Side-chain replacements in a minibinder against a Bartonella YadA-like protein

How does a small helical protein hold on to a surface made mostly of β-strands? The backbone groups of strands are largely occupied with one another, so a binder must work with the side chains they present, some oily and some polar, and make up for the water it displaces. Our target, a YadA-like family protein from Bartonella, poses this problem to a 94-residue minibinder.

The target sequence, possibly one domain of the protein: QMKLVLDDAKKYTDDRVTDLVNNGVNESKAYTDMKFETLNYAIEDVRKEARQAAAIGLAVSNLRYYDIPGSLSVSFGTGVWRSQSAFAIGAGYTSEDGNIRSNVSVTSAGGHWGIGAGITLRLR

The starting binder: SLLDEVDREIDETFAILARGDSSPETAERLHRKLRRLNELLARLSNEDKVRVLVFIAGSMLKYDPEEPGPEAAALFLELAEQVRKAIEARRAAN

This is the structural model for those sequences.
């Protein structure tokens, strides 16, 4: 009779410890899964921005301006890199004596705007 | 007028860009805007092409009123003024 009461108390205690461990494991897993999911979203955002930056470079690299004294050019460029696209608009001017070229540009990718400007001096 | 159509197409292009949508459908819409702009710009006189810089500046102020929109607009306007002054100087010399 005493042994049966002791065995029942031991089983009750073992069951409570098992429940506590399982609850702790489940809570830890839920927290870890949430943190992992949050980190994955952040990584995807960074990857998307990196692809947009590459697309911007492609878009800007296609802007070209005529190099004729006194000429004004407006140029449009686009770029696509790994499913991300970018758009560029630029303007260039060659001075009346042909010795200076200047340009300005704007870019757009994913709602982010950029600006650029350049000057070229003829040394000869 | 032709200049009004150019202004509208530039404005609509910037409006699309401001939404930040990178979908294939938006990319196709932007491509159509670029083709339409090319058609319109080919019909502009050389003197009127300076107005395109002003339209771009206006769109930058409208759709990006914070950084870097006003700086971009200022650069386009400065270039437009430089070209306008050069045209006036050429006419005065003739």
């Amino acid at each position: 009779q005493m042994k049966l009461v002791l065995d029942d108390a031991k089983k009750y205690t073992d069951d409570r410890v098992t429940d506590l461990v399982n609850n702790g494991v489940n809570e830890s897993k839920a927290y870890t899964d949430m943190k992992f999911e949050t980190l994955n979203y952040a990584i995807e955002d960074v990857r998307k921005e990196a692809r947009q930056a590459a697309a911007i470079g492609l878009a800007v690299s296609n802007l070209r301006y005529y190099d004729i004294p006194g000429s004004l050019s407006v140029s449009f460029g686009t770029g696509v890199w790994r499913s991300q696209s970018a758009f560029a608009i630029g303007a260039g001017y060659t001075s009346e004596d042909g010795n200076i070229r200047s340009n300005v540009s704007v870019t757009s990718a994913g709602g982010h705007w950029g600006i650029g400007a350049g000057i070229t001096l003829r040394l000869r | 007028s032709l200049l009004d159509e150019v202004d509208r197409e530039i404005d609509e292009t910037f409006a699309i860009l401001a939404r930040g949508d990178s979908s294939p459908e938006t990319a196709e819409r932007l491509h159509r805007k670029l083709r339409r702009l090319n058609e319109l710009l080919a019909r502009l006189s050389n003197e009127d092409k300076v107005r395109v810089l002003v339209f771009i500046a206006g769109s930058m102020l409208k759709y990006d009123p914070e950084e870097p929109g006003p700086e971009a607009a200022a650069l386009f306007l400065e270039l437009a003024e430089q070209v306008r002054k050069a045209i006036e100087a050429r006419r005065a010399a003739n």

All structures and effects here come from computation, not from experiment. Each mutant makes one replacement in the current lead, the best binder so far, which at first is the starting design.

1. Is the Asp64 to Val mutant predicted to bind more tightly than the starting design? No, its predicted binding is far weaker. Asp64 lies in a binder loop against the target's Trp113, and with valine the complex cannot be modelled reliably. A branched, oily residue may suit this loop poorly, but there are no new contacts to confirm it.

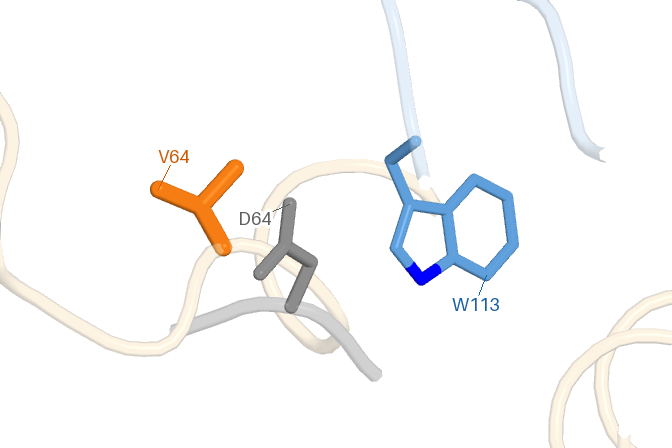
Asp64 to Val, overlaid on the earlier pose near target Trp113, with the old side chain gray, the new one orange and the target blue. Throughout, dashed lines are the polar contacts of just the one model drawn; the text goes by what most predictions agree on, which may be fewer bonds.

2. Would you keep Ser22 to Asp or drop it? Keep it; predicted binding improves, and this mutant becomes the current lead. The loop serine only grazes the target's Ser83, Gln84 and Gly110, and aspartate is just as lightly engaged with target Gln84 and Ser85. Binder Val52 also loses its contact with target Val74. The added charge may help, but these contacts do not explain the gain.

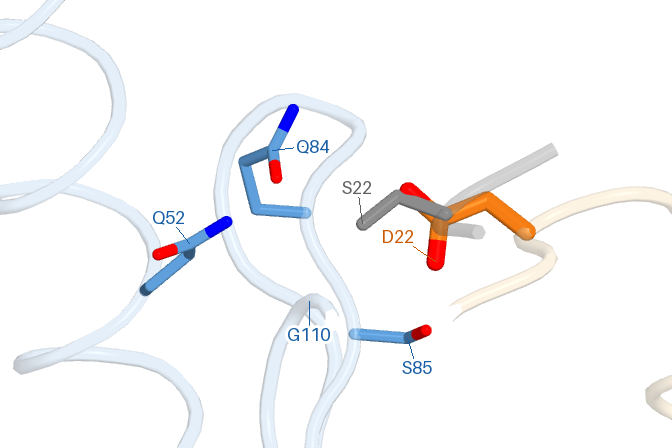
Ser22 to Asp, with target Gln52, Gln84, Ser85 and Gly110.

3. Rank Ala72 to Leu against the current lead: which should bind more strongly? The lead, by a wide predicted margin. Ala72, in the binder's fourth helix, rests on the target's Ile115, while the leucine mutant finds no dependable placement. The likely reading is that there is room for a methyl group and little more.

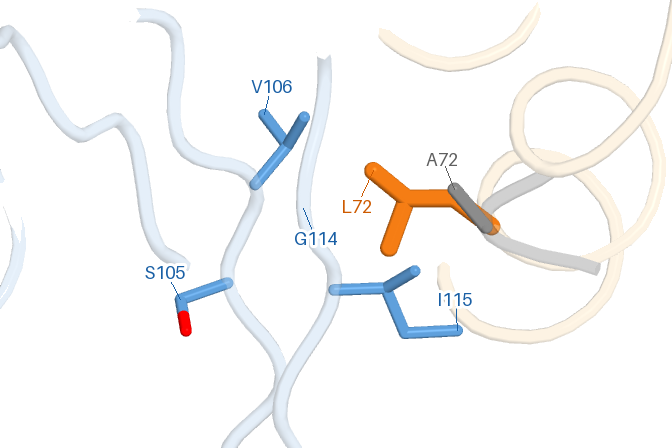
Ala72 to Leu, with target Ser105, Val106, Gly114 and Ile115.

4. Suppose we need a binder at least as good as the current lead. Does Tyr63 to Ile clear that bar? No, it is predicted to fall far short. Tyr63, in the third helix, merely brushes the target's Trp113, yet with isoleucine the binding arrangement becomes uncertain. So light a contact hardly explains the loss; perhaps the ring supports the binder's own structure.

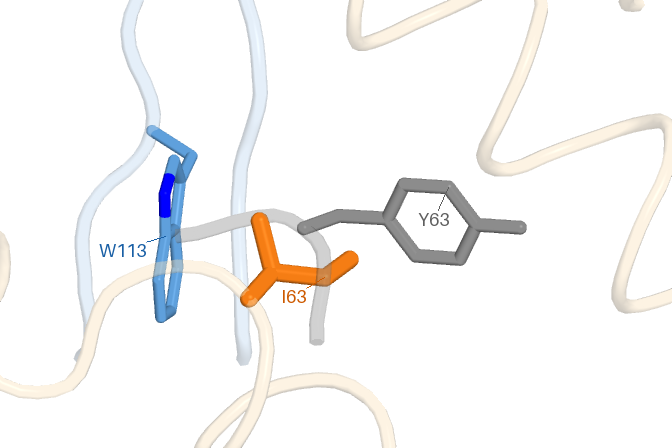
Tyr63 to Ile, beside target Trp113.

5. Does Val83 to Gly tighten binding? No, computed binding is much weaker. Val83, in the fourth helix, nestles against the target's Leu72 and Tyr93, which glycine scarcely reaches. Contacts shift elsewhere too, including a new salt bridge from binder Asp22 to target Lys48. Glycine probably leaves a fitted space empty and may also loosen the helix.

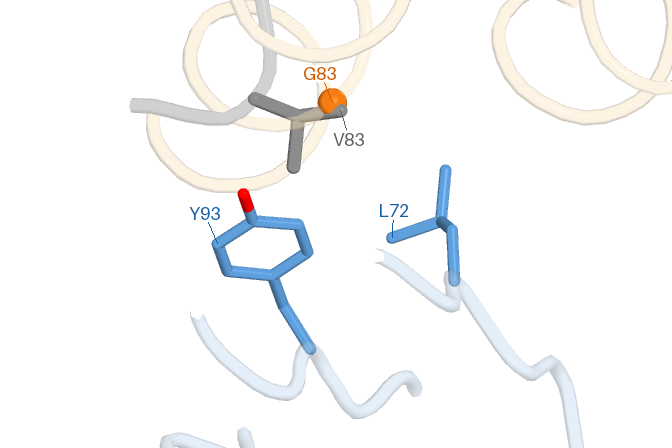
Val83 to Gly, with target Leu72 and Tyr93.

6. Is Ser59 to Ala one to keep or to drop? Either would do; predicted binding hardly shifts, and the lead stays as it is, with serine. Neither residue at this third-helix position makes lasting contact with the target, so the hydroxyl seems to matter little to the interface.

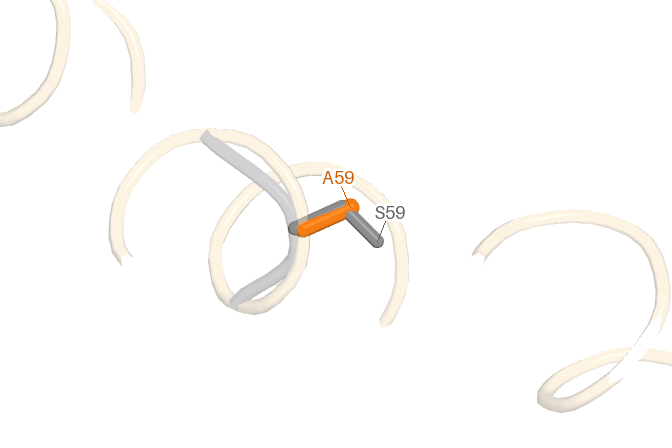
Ser59 to Ala, with no target residue near enough to draw.

7. Which holds the target more strongly, Met60 to His or the current lead? The lead is far stronger in the prediction. From the third helix, Met60 lies against the target's Val106 and Trp113; histidine yields no trustworthy complex. A flexible, nonpolar chain can presumably mould itself to those neighbours as a rigid, polar ring cannot.

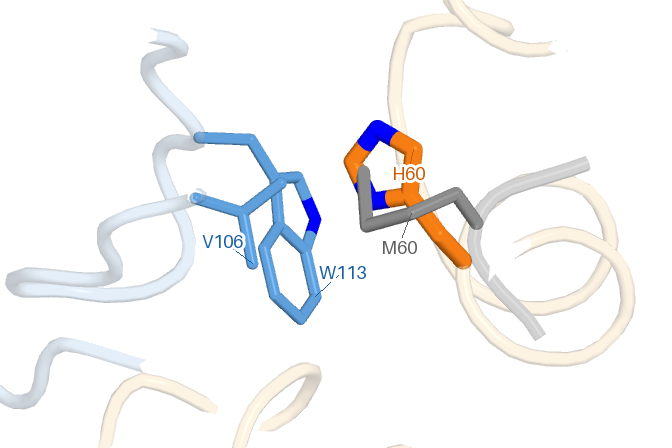
Met60 to His, overlaid on the earlier pose, with target Val106 and Trp113.

8. Does Leu17 to Phe at least match the current lead? No, its modelled binding is far poorer. Leu17, in the first helix, meets the target's Phe87, Ser108 and Trp113. Phenylalanine keeps these partners, reaches target Ile89 and adds a backbone hydrogen bond with Ser108. The contacts alone do not account for the result, though the larger ring may strain the fit.

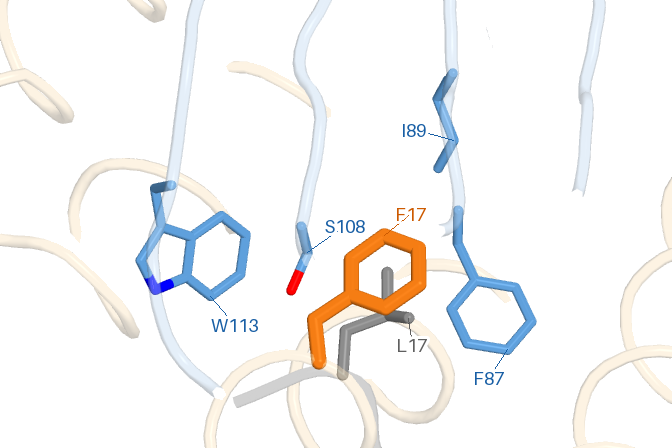
Leu17 to Phe, with target Phe87, Ile89, Ser108 and Trp113.

9. Will the binder grip more tightly with its Phe76 changed to Val? No, the expected grip is far weaker. This fourth-helix ring spreads over the target's Ala91, Val104, Ser105 and Val106, and the valine mutant has no well-defined position on the target. Valine is hydrophobic too, so the size and flat shape of the ring probably matter.

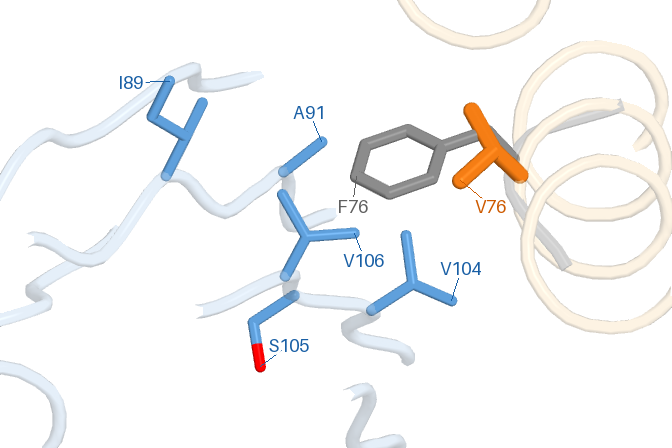
Binder Phe76 to Val, overlaid on the earlier pose, with target Ile89, Ala91, Val104, Ser105 and Val106.

10. Should we keep Leu17 to Arg? Drop it; predicted binding suffers badly. Arginine still lies against the target's Phe87 and Trp113 but gives up leucine's contact with Ser108, and it brings a charge into largely nonpolar surroundings. Taken with phenylalanine, it suggests that this position needs both the modest size and the oiliness of leucine.

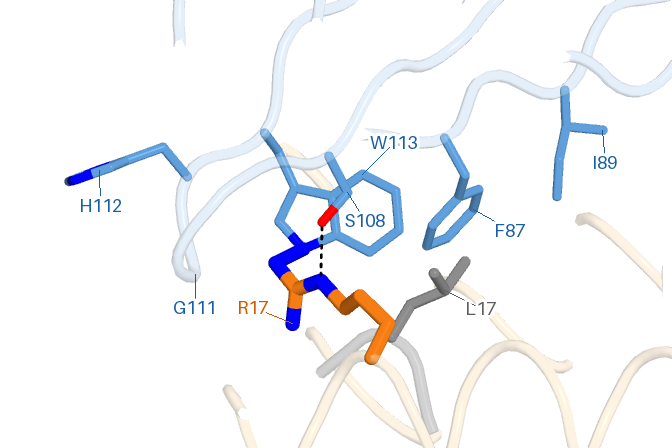
Leu17 to Arg, with target residues including Phe87, Ser108 and Trp113.

11. Set Leu79 to Lys beside the current lead: which ranks higher? The lead is predicted to bind more strongly. Leu79, in the fourth helix, covers the target's Ala91, whereas lysine forms a hydrogen bond to target Ser102 instead. That bond apparently does not repay the lost packing and the cost of drawing a charge partly out of water.

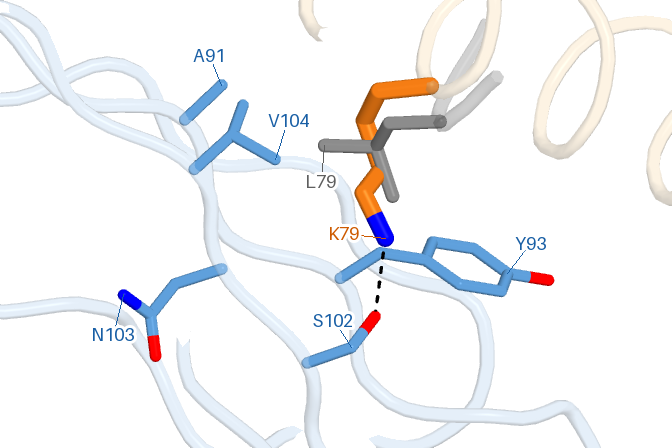
Leu79 to Lys, with target residues including Ala91, Tyr93 and Ser102.

12. Can the binder's Phe76 to Gln replacement meet the standard of the current lead? No, it misses by a long way in the calculation. The ring's contacts with target Ala91 and Val104 through Val106 give way to a complex too uncertain to interpret. With both a small oily residue and a longer polar one faring badly, a broad nonpolar face seems to be required.

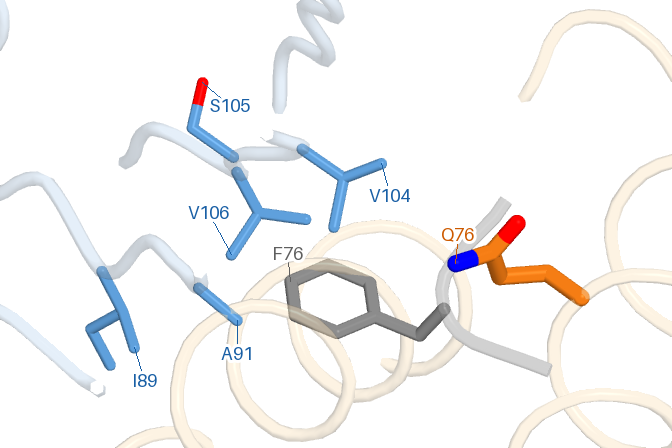
Binder Phe76 to Gln, overlaid on the earlier pose, with target Ile89, Ala91, Val104, Ser105 and Val106.

13. Is Phe14 to Leu a tighter binder than the current lead? No, it is predicted to be much weaker. Phe14, in the first helix, touches the target's Ile89, Val106 and Trp113, and no reliable arrangement emerges with leucine. The smaller side chain plausibly cannot span those residues as the ring does.

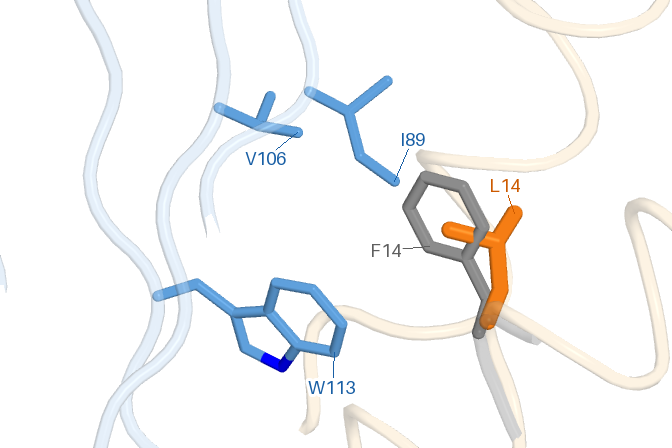
Phe14 to Leu, overlaid on the earlier pose, with target Ile89, Val106 and Trp113.

14. Would you carry Ala86 to His forward or leave it behind? Leave it; computed binding declines. Ala86, in the fourth helix, sits against the target's Glu96, while histidine instead leans on target Tyr93 and hydrogen bonds to it. Accommodating the bulkier ring may cost more than that bond returns, though the contacts leave the cause open.

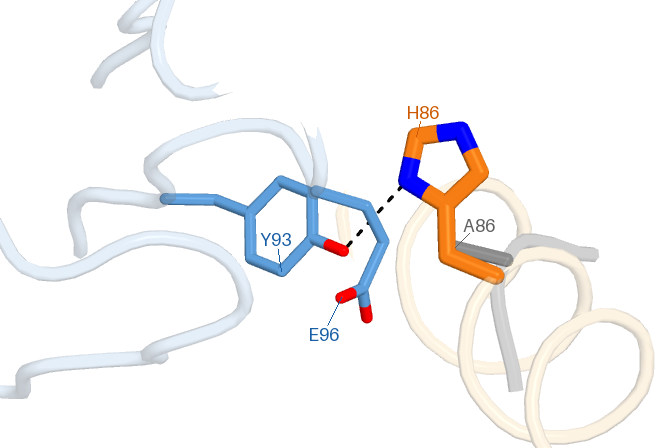
Ala86 to His, with target Tyr93 and Glu96.

15. Between Asp64 to Gly and the current lead, which is the stronger binder? The prediction favors the lead. Glycine loses aspartate's contact with the target's Trp113, although the binder's neighbouring Pro65 now meets that ring. The setback is smaller than with valine, which suggests that the loop tolerates flexibility better than branching but is best served by aspartate.

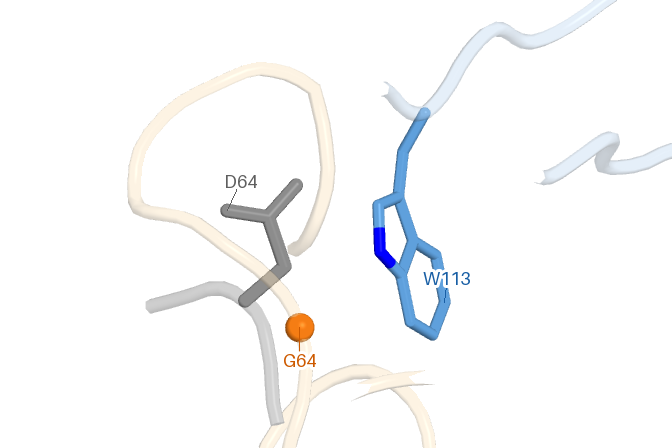
Asp64 to Gly, beside target Trp113.

16. If nothing weaker than the current lead will do, does Leu34 to Ala qualify? Yes, it surpasses the lead in predicted binding and takes its place, with Asp22 retained. Leu34, in the second helix, contacts the target's Phe76; alanine contacts both that ring and target Phe87. Elsewhere, binder Asp22 gains a salt bridge to target Lys48, and binder Phe14 leaves target Val106. A smaller side chain may let the helix settle closer.

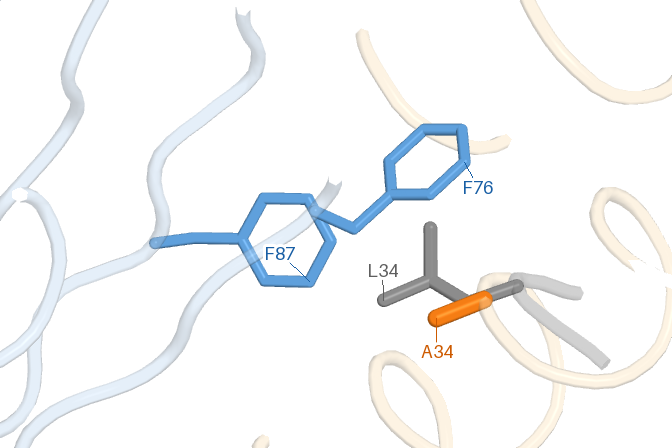
Leu34 to Ala, with target Phe76 and Phe87.

17. Does Val83 to Leu bind more tightly than this new lead? No, modelled binding is far weaker. Leucine meets the same target residues as valine, Leu72 and Tyr93, and hydrogen bonds even appear from binder Asp22 to target Gln84 and from binder Asn38 to the backbone of target Phe76. Nothing in these contacts explains the loss, but the extra bulk may fit poorly.

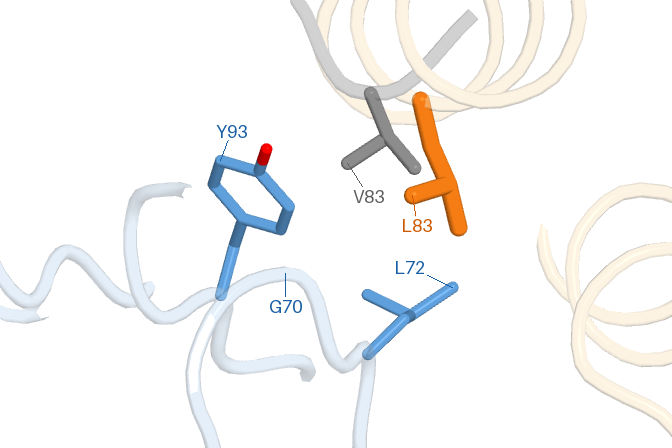
Val83 to Leu, with target Gly70, Leu72 and Tyr93.

18. And Val83 to Ile: keep or drop? Drop it; predicted binding suffers greatly. Isoleucine preserves valine's branching and its contacts with target Leu72 and Tyr93, but binder Ala34 parts from target Phe87 while binder Phe14 regains target Val106. One extra carbon may shift how the whole binder sits. Together with glycine and leucine, this points to a space sized for valine.

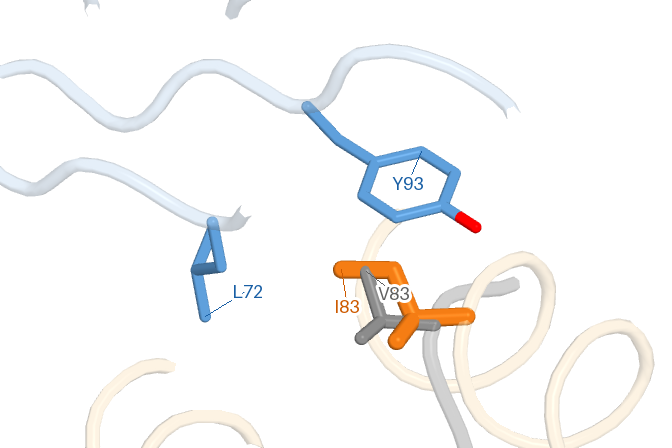
Val83 to Ile, with target Leu72 and Tyr93.

19. How does Leu41 to Thr rank against the current lead? The mutant is predicted to be stronger, and the replacement is kept. Leu41, in the second helix, touches the target's Val74 and Phe76, and threonine retains only the latter. Binder Asn38 now rests on that same phenylalanine and hydrogen bonds to its backbone, while binder Asp22 bonds to target Gln84. The shorter side chain may allow a closer approach; the hydrogen bonds alone are an unlikely explanation, since Val83 to Leu has them too.

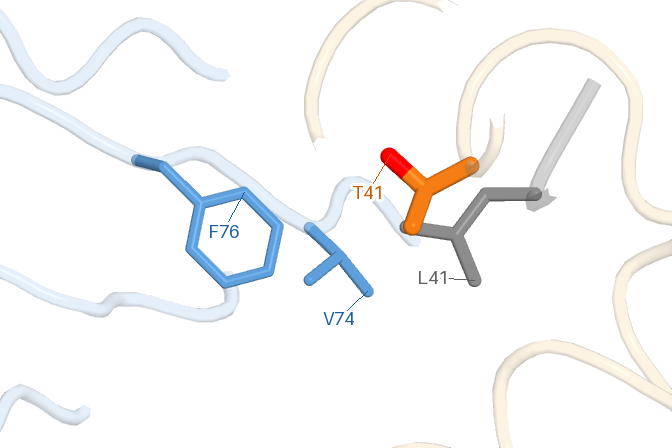
Leu41 to Thr, with target Val74 and Phe76.

The best design of the series therefore carries Ser22 to Asp, Leu34 to Ala and Leu41 to Thr. It is predicted to bind far better than the start, and its interface is modelled with confidence.

Its sequence: SLLDEVDREIDETFAILARGDDSPETAERLHRKARRLNELTARLSNEDKVRVLVFIAGSMLKYDPEEPGPEAAALFLELAEQVRKAIEARRAAN

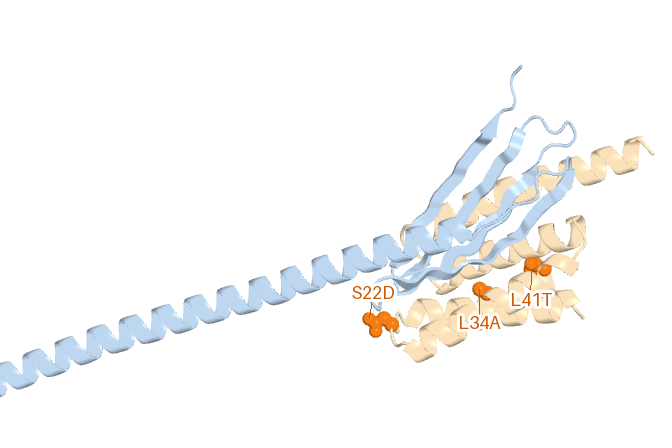
The whole final complex, with the target pale blue, the binder pale orange and the side chains that differ from the start as orange spheres.

What, then, does this target want from a binder? The predictions favor closely fitted nonpolar side chains across its strands. Binder Phe14 supplies a ring for target Ile89 and Trp113, and binder Phe76 another for target Ile89 and Val104 through Val106. Leu17 and Met60 of the binder also gather around target Trp113, while binder Leu79 covers target Ala91 and binder Val83 fits against target Leu72 and Tyr93. The binder does best keeping a small alanine at 72, tyrosine at 63 and aspartate in the loop at 64.

Opposite the target's Phe76, the predictions favor smaller residues on the second helix, alanine at 34 and threonine at 41. They also favor aspartate at binder position 22, within reach of target Lys48 and Gln84. They count against shrinking the aromatic anchors, putting charged or polar groups at 17, 60, 76 or 79, enlarging 17, 72, 83 or 86, and stripping the side chain from 64 or 83. Several mutants gain a hydrogen bond or salt bridge and still lose predicted affinity, so on this surface the fit of the nonpolar side chains appears to come first.